Minibinder variants against the bacterial Mth938-like domain-containing protein

Target sequence: MILSEDHSDATYQIQSVSAQAIKINNKTYSHSLIISPEKLIPDWHPTSLDTLTDEDLLLFLAFNTDIILLGTGARSIIPPTKKLACLLEKQFHIECMNTAAACRTYTLLISEGRKVVAGLII

Starting binder sequence: MTAEDLVEVFYNEVQKMPNSSPKKVAKAVKKSLSKKEIEEVKKNQKYYKLPYSGLFKEFYKLINQ

The predicted pose of the binder on its target:
Amino acid sequence: MILSEDHSDATYQIQSVSAQAIKINNKTYSHSLIISPEKLIPDWHPTSLDTLTDEDLLLFLAFNTDIILLGTGARSIIPPTKKLACLLEKQFHIECMNTAAACRTYTLLISEGRKVVAGLII
Amino acid sequence: MTAEDLVEVFYNEVQKMPNSSPKKVAKAVKKSLSKKEIEEVKKNQKYYKLPYSGLFKEFYKLINQ
Repeated sequence: MILSEDHSDATYQIQSVSAQAIKINNKTYSHSLIISPEKLIPDWHPTSLDTLTDEDLLLFLAFNTDIILLGTGARSIIPPTKKLACLLEKQFHIECMNTAAACRTYTLLISEGRKVVAGLII
Repeated sequence: MTAEDLVEVFYNEVQKMPNSSPKKVAKAVKKSLSKKEIEEVKKNQKYYKLPYSGLFKEFYKLINQ
């Protein structure tokens, strides 16, 4: 099975966010996704923090970024340390916030040319 | 005002002035906040978890003058 991956001549930019949807490069996504300036994975598995697995988190490691953001959905949730252990044990830091805030933080960071990946739970 | 609220303010200003310098955006953000909000941000500066943005750095320089 080939993961749906969208490549663009322009950087992947988040244009708007609501509780149910995120608009990226003029296209609207209603499922959890992983976004970086160079790559978009529009069918990311988790639908809530509770459904997030180690396999979901380990996808971030393929993005070669300085900063990992986790959008936890409509509300800001601080995941238990045990939930994030697979990344923390590898000395990766992940910043957790509600999904709207993660979208806005991503946008600010890419406007400064930072290497960032965001996993956005919808 | 939370860190997430402040990020939203920065985001809205960046959307109004694409390709503007961090310093210009920071000035606009300061202008958009009340003196009360600025004092709150100064008190909470140590606890904000977004140290990676040049926009935040320019803004903090500006309000701590």

All structures here are predicted, and each effect is computed from the modelled interface rather than measured.

Variant 1. The mutation p.Val7Ile, in the binder's first helix, has a strongly positive predicted effect relative to the starting design. With Val7, the binder cannot be placed reliably on the target. With Ile7 it can, and the new side chain lightly brushes target Met97, Ala101, Arg104, Thr105 and Leu108. The extra carbon may improve the fit to this largely nonpolar patch, though such light contact hardly explains so large a gain. This variant becomes the running best.

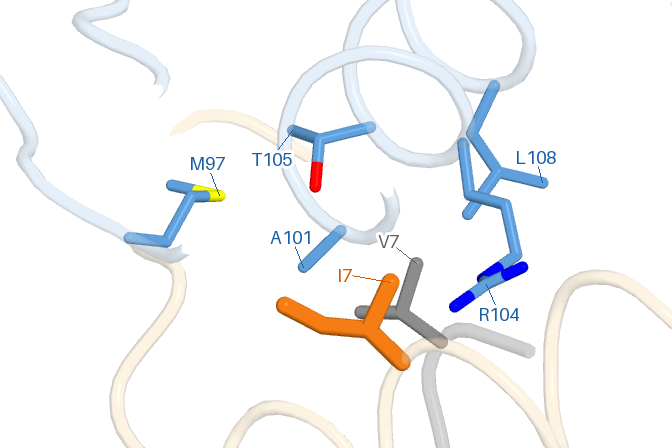
Binder p.Val7Ile, with the old side chain in gray, the new one in orange, and target Met97, Ala101, Arg104, Thr105 and Leu108 in blue. Dashes in these pictures mark polar contacts in a single prediction; the text follows the consensus of the predictions, so the two can differ.

Variant 2. Pairing p.Glu4Phe with p.Phe10Trp in the first helix gives a strongly negative predicted effect. In the running best, binder Glu4 hydrogen-bonds to target Ser76 and rests against Met97 and Ala101, while binder Phe10 grazes target Leu108. The mutant has no dependable placement. The loss of a hydrogen-bond acceptor or the added bulk at either site could be responsible, and neither mutation is kept.

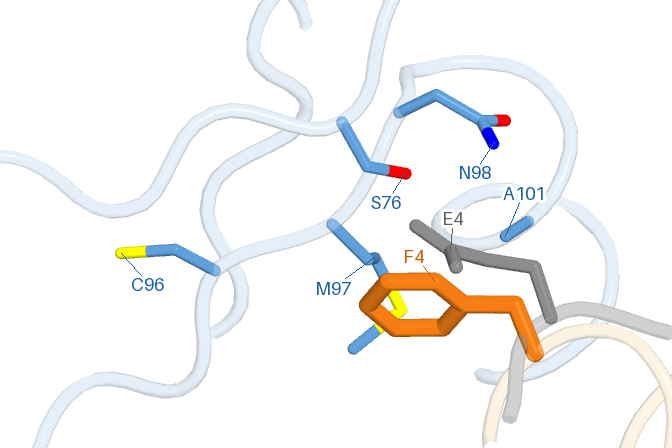
Binder p.Glu4Phe with target Ser76, Cys96, Met97, Asn98 and Ala101.

Variant 3. For p.Phe10Ala alone, the predicted effect is negative. Both the ring and the methyl group that replaces it make only marginal contact with target Leu108, so the contacts do not explain the decline. The running best is unchanged.

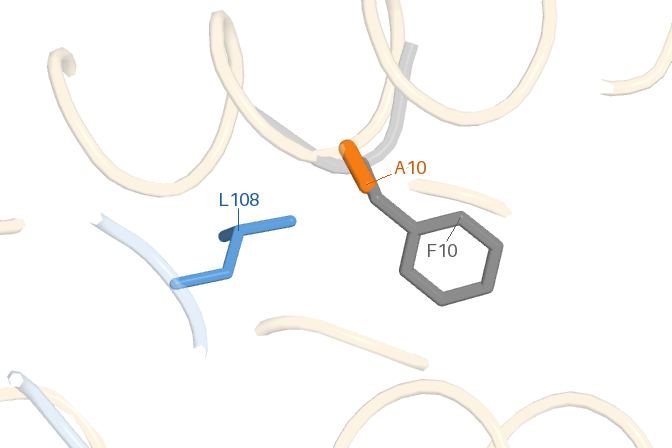
Binder p.Phe10Ala beside target Leu108.

Variant 4. The predicted effect of p.Glu4Gln is strongly negative. Where binder Glu4 lies against target Ser76, Met97 and Ala101, the glutamine variant yields no trustworthy arrangement of the complex. Glutamine is nearly the same size and can still form hydrogen bonds, which suggests that the charged carboxylate matters, perhaps as a stronger acceptor for the serine. Glu4 stays.

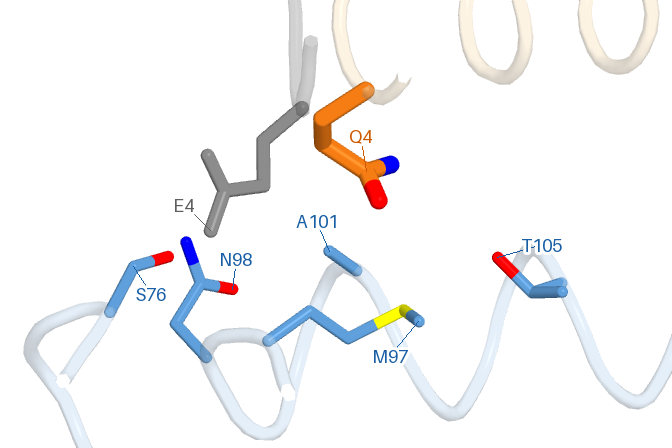
Binder p.Glu4Gln with target Ser76, Met97, Asn98, Ala101 and Thr105.

Variant 5. In a binder loop, p.Tyr52Glu has an essentially neutral predicted effect. The tyrosine's packing against target Ile67 disappears, but the backbone hydrogen bond to target Arg114 survives. Binder Pro51 and Leu55 also come to rest on target Leu109 and Glu112, respectively. Either the ring contributes little or these contacts make up for it. The mutation is not carried forward.

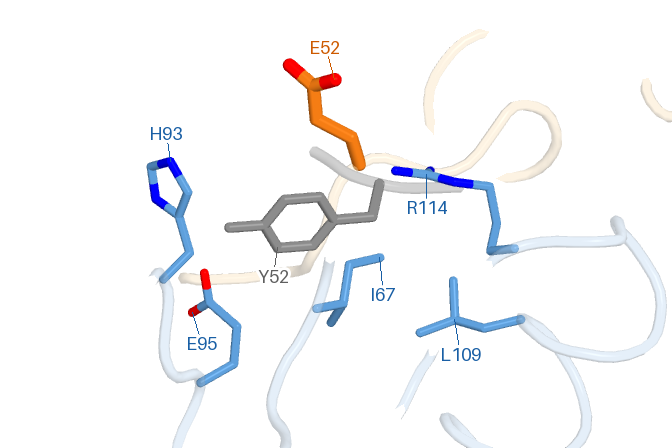
Binder p.Tyr52Glu with target Ile67, His93, Glu95, Leu109 and Arg114.

Variant 6. Near the start of the first helix, p.Ala3Arg produces a positive predicted effect. Binder Ala3 has no consistent partner, whereas Arg3 forms a salt bridge with target Glu95 and a hydrogen bond to the backbone of target Cys96. Elsewhere, binder Leu55 gains packing against target Glu112. Arginine's length and positively charged, hydrogen-donating tip suit this acidic spot on a target strand and probably account for the gain. Arg3 joins Ile7 in the running best.

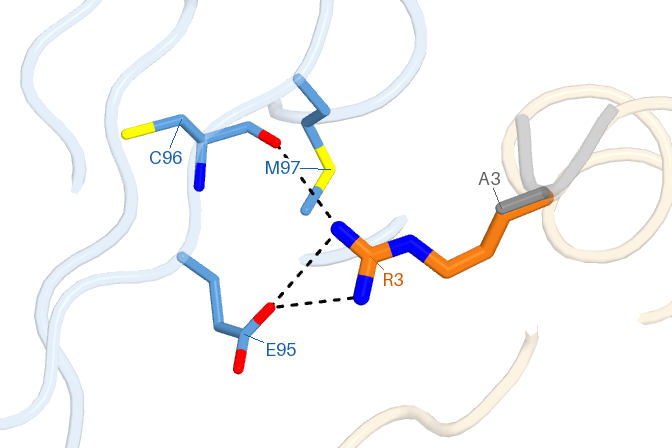
Binder p.Ala3Arg with target Glu95, Cys96 and Met97.

Variant 7. Together, p.Phe10Ala and p.Val14Arg in the first helix have a positive predicted effect. Binder Phe10, which lies against target Leu108 in the running best, gives way to an alanine that only skims it. Binder Arg14 packs against that leucine as Val14 does, and binder Leu55 loses its packing with target Glu112. The contacts offer no clear reason for a gain. Variant 3 hints that position 14 is the source, but its background differs and p.Val14Arg is not tested alone. Both mutations are carried forward.

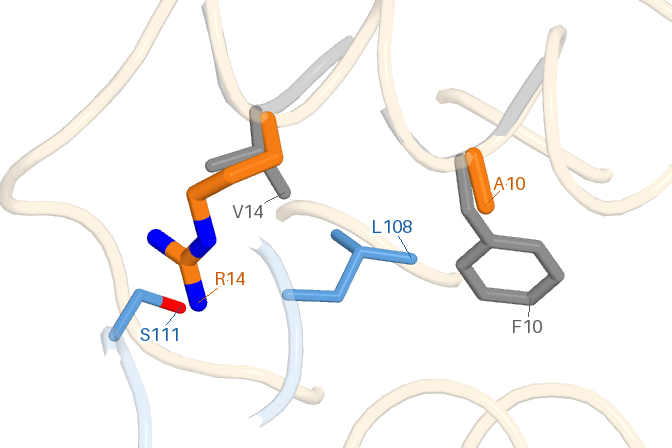
Binder p.Val14Arg and p.Phe10Ala with target Leu108 and Ser111.

Variant 8. The loop mutation p.Leu50Ala is negative in its predicted effect. Binder Leu50 sits against target Thr105, while alanine makes no lasting contact with the target. A methyl group is probably too short to bury this part of the target helix as leucine does, so Leu50 is retained.

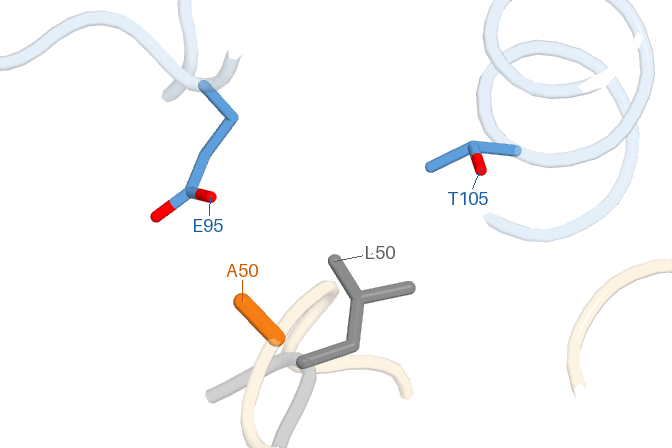
Binder p.Leu50Ala with target Glu95 and Thr105.

Variant 9. When p.Arg14Glu is combined with p.Tyr52Asn, the predicted effect is about neutral. Binder Glu14 still leans on target Leu108 despite the reversed charge. Binder Asn52 gives up target Ile67 but preserves the backbone hydrogen bond to target Arg114, and binder Pro51 gains contact with target Glu95. Unless the mutations offset each other, position 14 seems to rely more on the carbon stem of a long side chain than on positive charge. The running best stands.

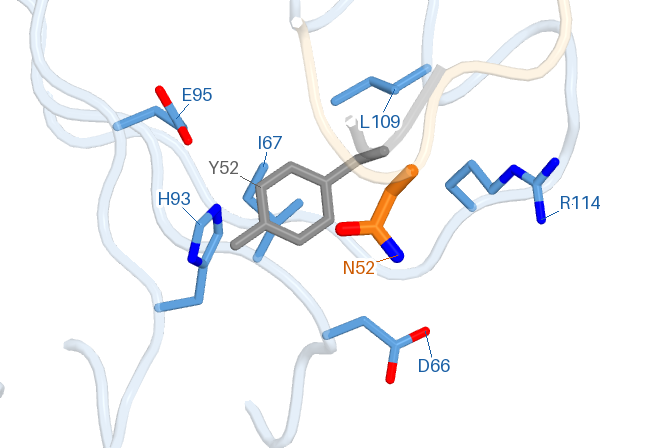
Binder p.Tyr52Asn with target residues including Ile67, Glu95 and Arg114.

Variant 10. A negative predicted effect follows from p.Glu4Thr. Binder Thr4 still meets target Ala101 but loses the hydrogen bond to target Ser76 and the packing against Met97. Threonine appears too short to span these sites, and a new contact between binder Pro51 and target Glu95 does not make up the difference. Glu4 is kept.

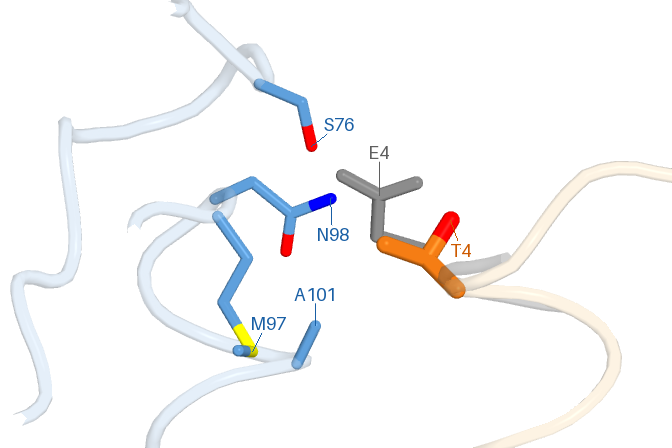
Binder p.Glu4Thr with target Ser76, Met97, Asn98 and Ala101.

Variant 11. With p.Glu8Gln in the first helix and p.Ser53Arg in the loop, the predicted effect is strongly negative. Binder position 8 stays against target Arg104 but trades its salt bridge for a hydrogen bond. Binder Ser53 only grazes target Leu109 and Glu112, whereas Arg53 forms a salt bridge with target Asp66 and presses against the like-charged target Arg114. Meanwhile, binder Leu50 loses target Thr105, and binder Tyr52 loses target Ile67 and Arg114. The lost charge pair, repulsion and a displaced loop may all contribute, and their shares cannot be separated. Neither mutation is adopted.

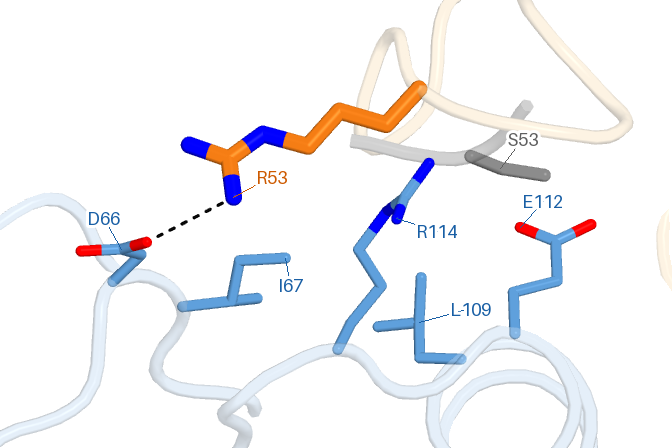
Binder p.Ser53Arg with target Asp66, Ile67, Leu109, Glu112 and Arg114.

Variant 12. The mutation p.Tyr52Phe has no appreciable predicted effect. Binder Phe52 maintains the packing with target Ile67 and the backbone hydrogen bond to Arg114, and also touches target His93. The tyrosine hydroxyl thus looks dispensable, and the added contact brings no evident benefit. The running best keeps Tyr52.

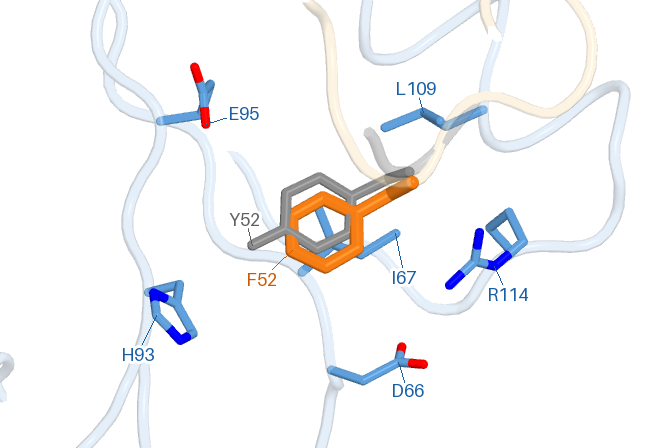
Binder p.Tyr52Phe with target residues including Ile67, His93 and Arg114.

Variant 13. For p.Tyr52Gln, the predicted effect is roughly neutral. Glutamine loses contact with target Ile67 while the backbone hydrogen bond to target Arg114 persists. No compensating contact appears elsewhere, which strengthens the inference that the ring's packing adds little. The mutation is set aside.

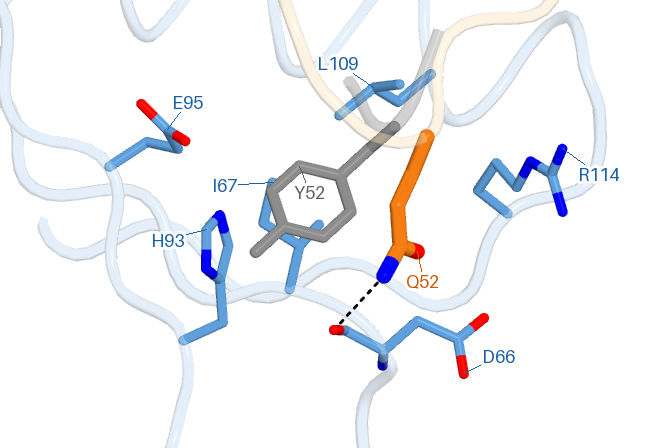
Binder p.Tyr52Gln with target residues including Asp66, Ile67 and Arg114.

Variant 14. Introducing p.Tyr52His gives a predicted effect close to neutral. Like tyrosine, binder His52 lies against target Ile67 and keeps the backbone hydrogen bond to target Arg114. A main-chain bond requires no particular side chain, which may explain why aromatic, polar and acidic residues fare alike here. The running best remains as it is.

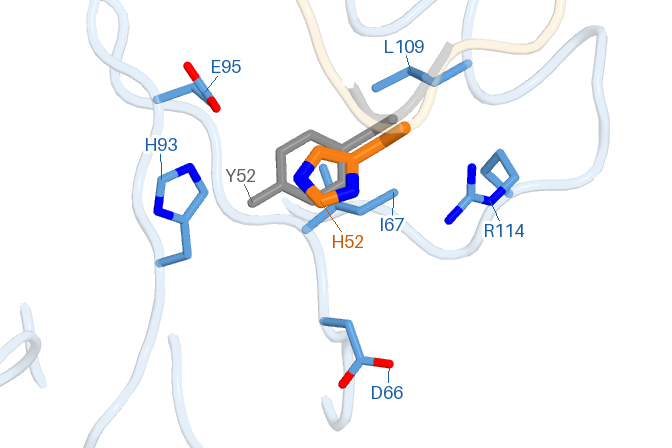
Binder p.Tyr52His with target residues including Ile67, His93 and Arg114.

Variant 15. The combination of p.Arg3Gln and p.Tyr52Gly has a negative predicted effect. Binder Gln3 loses the salt bridge to target Glu95 and merely brushes Cys96 instead of hydrogen-bonding to it. Binder Gly52 keeps the backbone bond to target Arg114 but leaves Ile67. Nearby, binder Pro51 settles against target Ile67, Thr105 and Leu109, while binder Leu50 parts from that threonine. Losing the Arg3 contacts is a plausible cause given variant 6, but glycine may also loosen the loop. Both mutations are dropped.

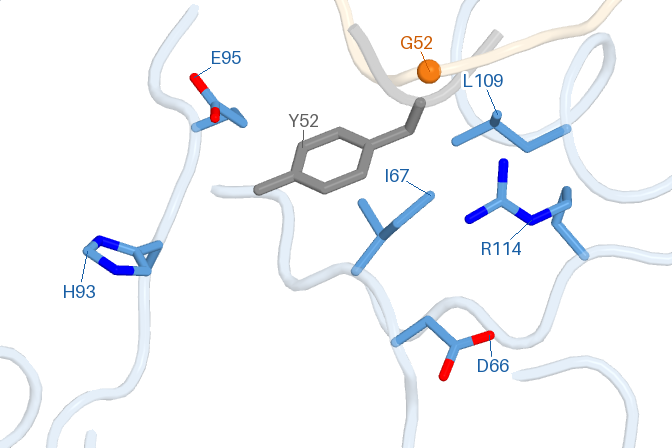
Binder p.Tyr52Gly with target residues including Ile67, Leu109 and Arg114.

Variant 16. Within the loop, p.Leu50Asn and p.Ser53Trp jointly have a strongly negative predicted effect. Binder Asn50 loses target Thr105 and finds no stable partner, while binder Trp53 packs against target Leu108 and Leu109 in place of serine's glancing contacts. The loss at position 50 echoes variant 8, and the bulky indole may also strain the loop, although the pairing leaves this unresolved. The running best retains Leu50 and Ser53.

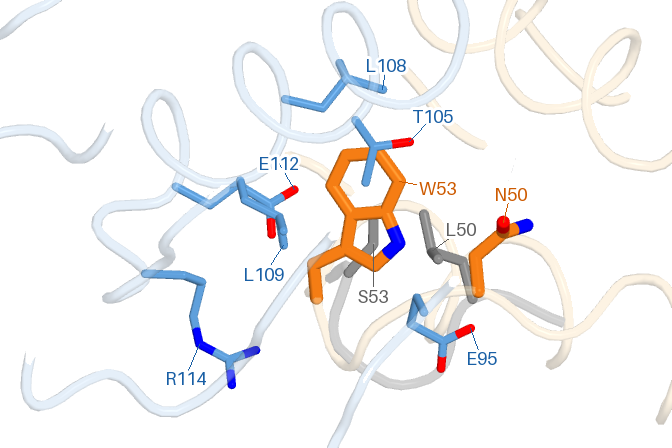
Binder p.Ser53Trp and p.Leu50Asn with target residues including Thr105, Leu108, Leu109 and Glu112.

Variant 17. With p.Glu4Arg, the predicted effect is large and negative. The binder no longer has a reliable position on the target, so nothing can be said to replace Glu4's contacts with target Ser76, Met97 and Ala101. Arginine is longer, oppositely charged and a hydrogen-bond donor, and the result fits the apparent preference for a carboxylate here. Glu4 remains.

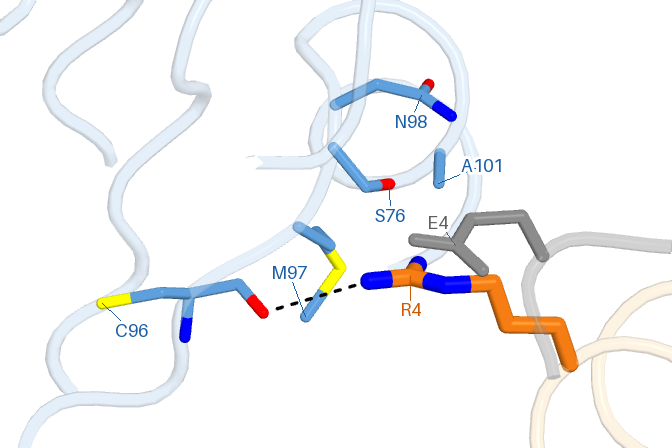
Binder p.Glu4Arg with target Ser76, Cys96, Met97, Asn98 and Ala101.

The best design overall is variant 7, carrying p.Ala3Arg, p.Val7Ile, p.Phe10Ala and p.Val14Arg. Their combined predicted effect relative to the start is strongly positive, and the interface is modelled with confidence.

Final binder sequence: MTREDLIEVAYNERQKMPNSSPKKVAKAVKKSLSKKEIEEVKKNQKYYKLPYSGLFKEFYKLINQ

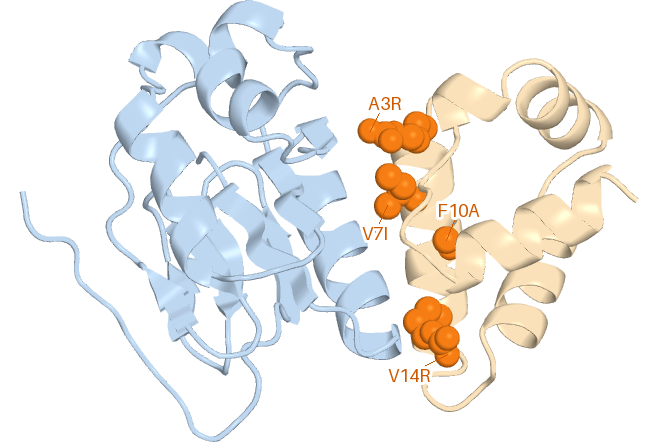
The final complex, with the target in pale blue, the binder in pale orange and the side chains that differ from the start as orange spheres.

Against this target, the predictions favor a binder whose first helix combines specific polar contacts with nonpolar packing. They favor arginine at position 3 for target Glu95 and the Cys96 backbone, glutamate at position 4 for target Ser76, Met97 and Ala101, and isoleucine over valine at position 7. Binder Glu8 pairs with target Arg104, and binder Tyr11 lies against target Arg104 and Thr107, though neither is tested in isolation. At position 14, a long side chain of either charge appears to suit target Leu108.

Further along the binder, the predictions favor a leucine-sized nonpolar residue at position 50 to reach target Thr105. Backbone hydrogen bonds link binder position 52 to target Arg114, and binder Gly54 and Leu55 in the fourth helix to target Glu112. Position 52 accepts varied side chains without evident gain. The predictions argue against replacing Glu4, even with glutamine, and against shortening Leu50. More tentatively, since the evidence comes from paired mutations, they disfavor removing the charges at positions 3 and 8, glycine at position 52, and a bulky residue in place of Ser53.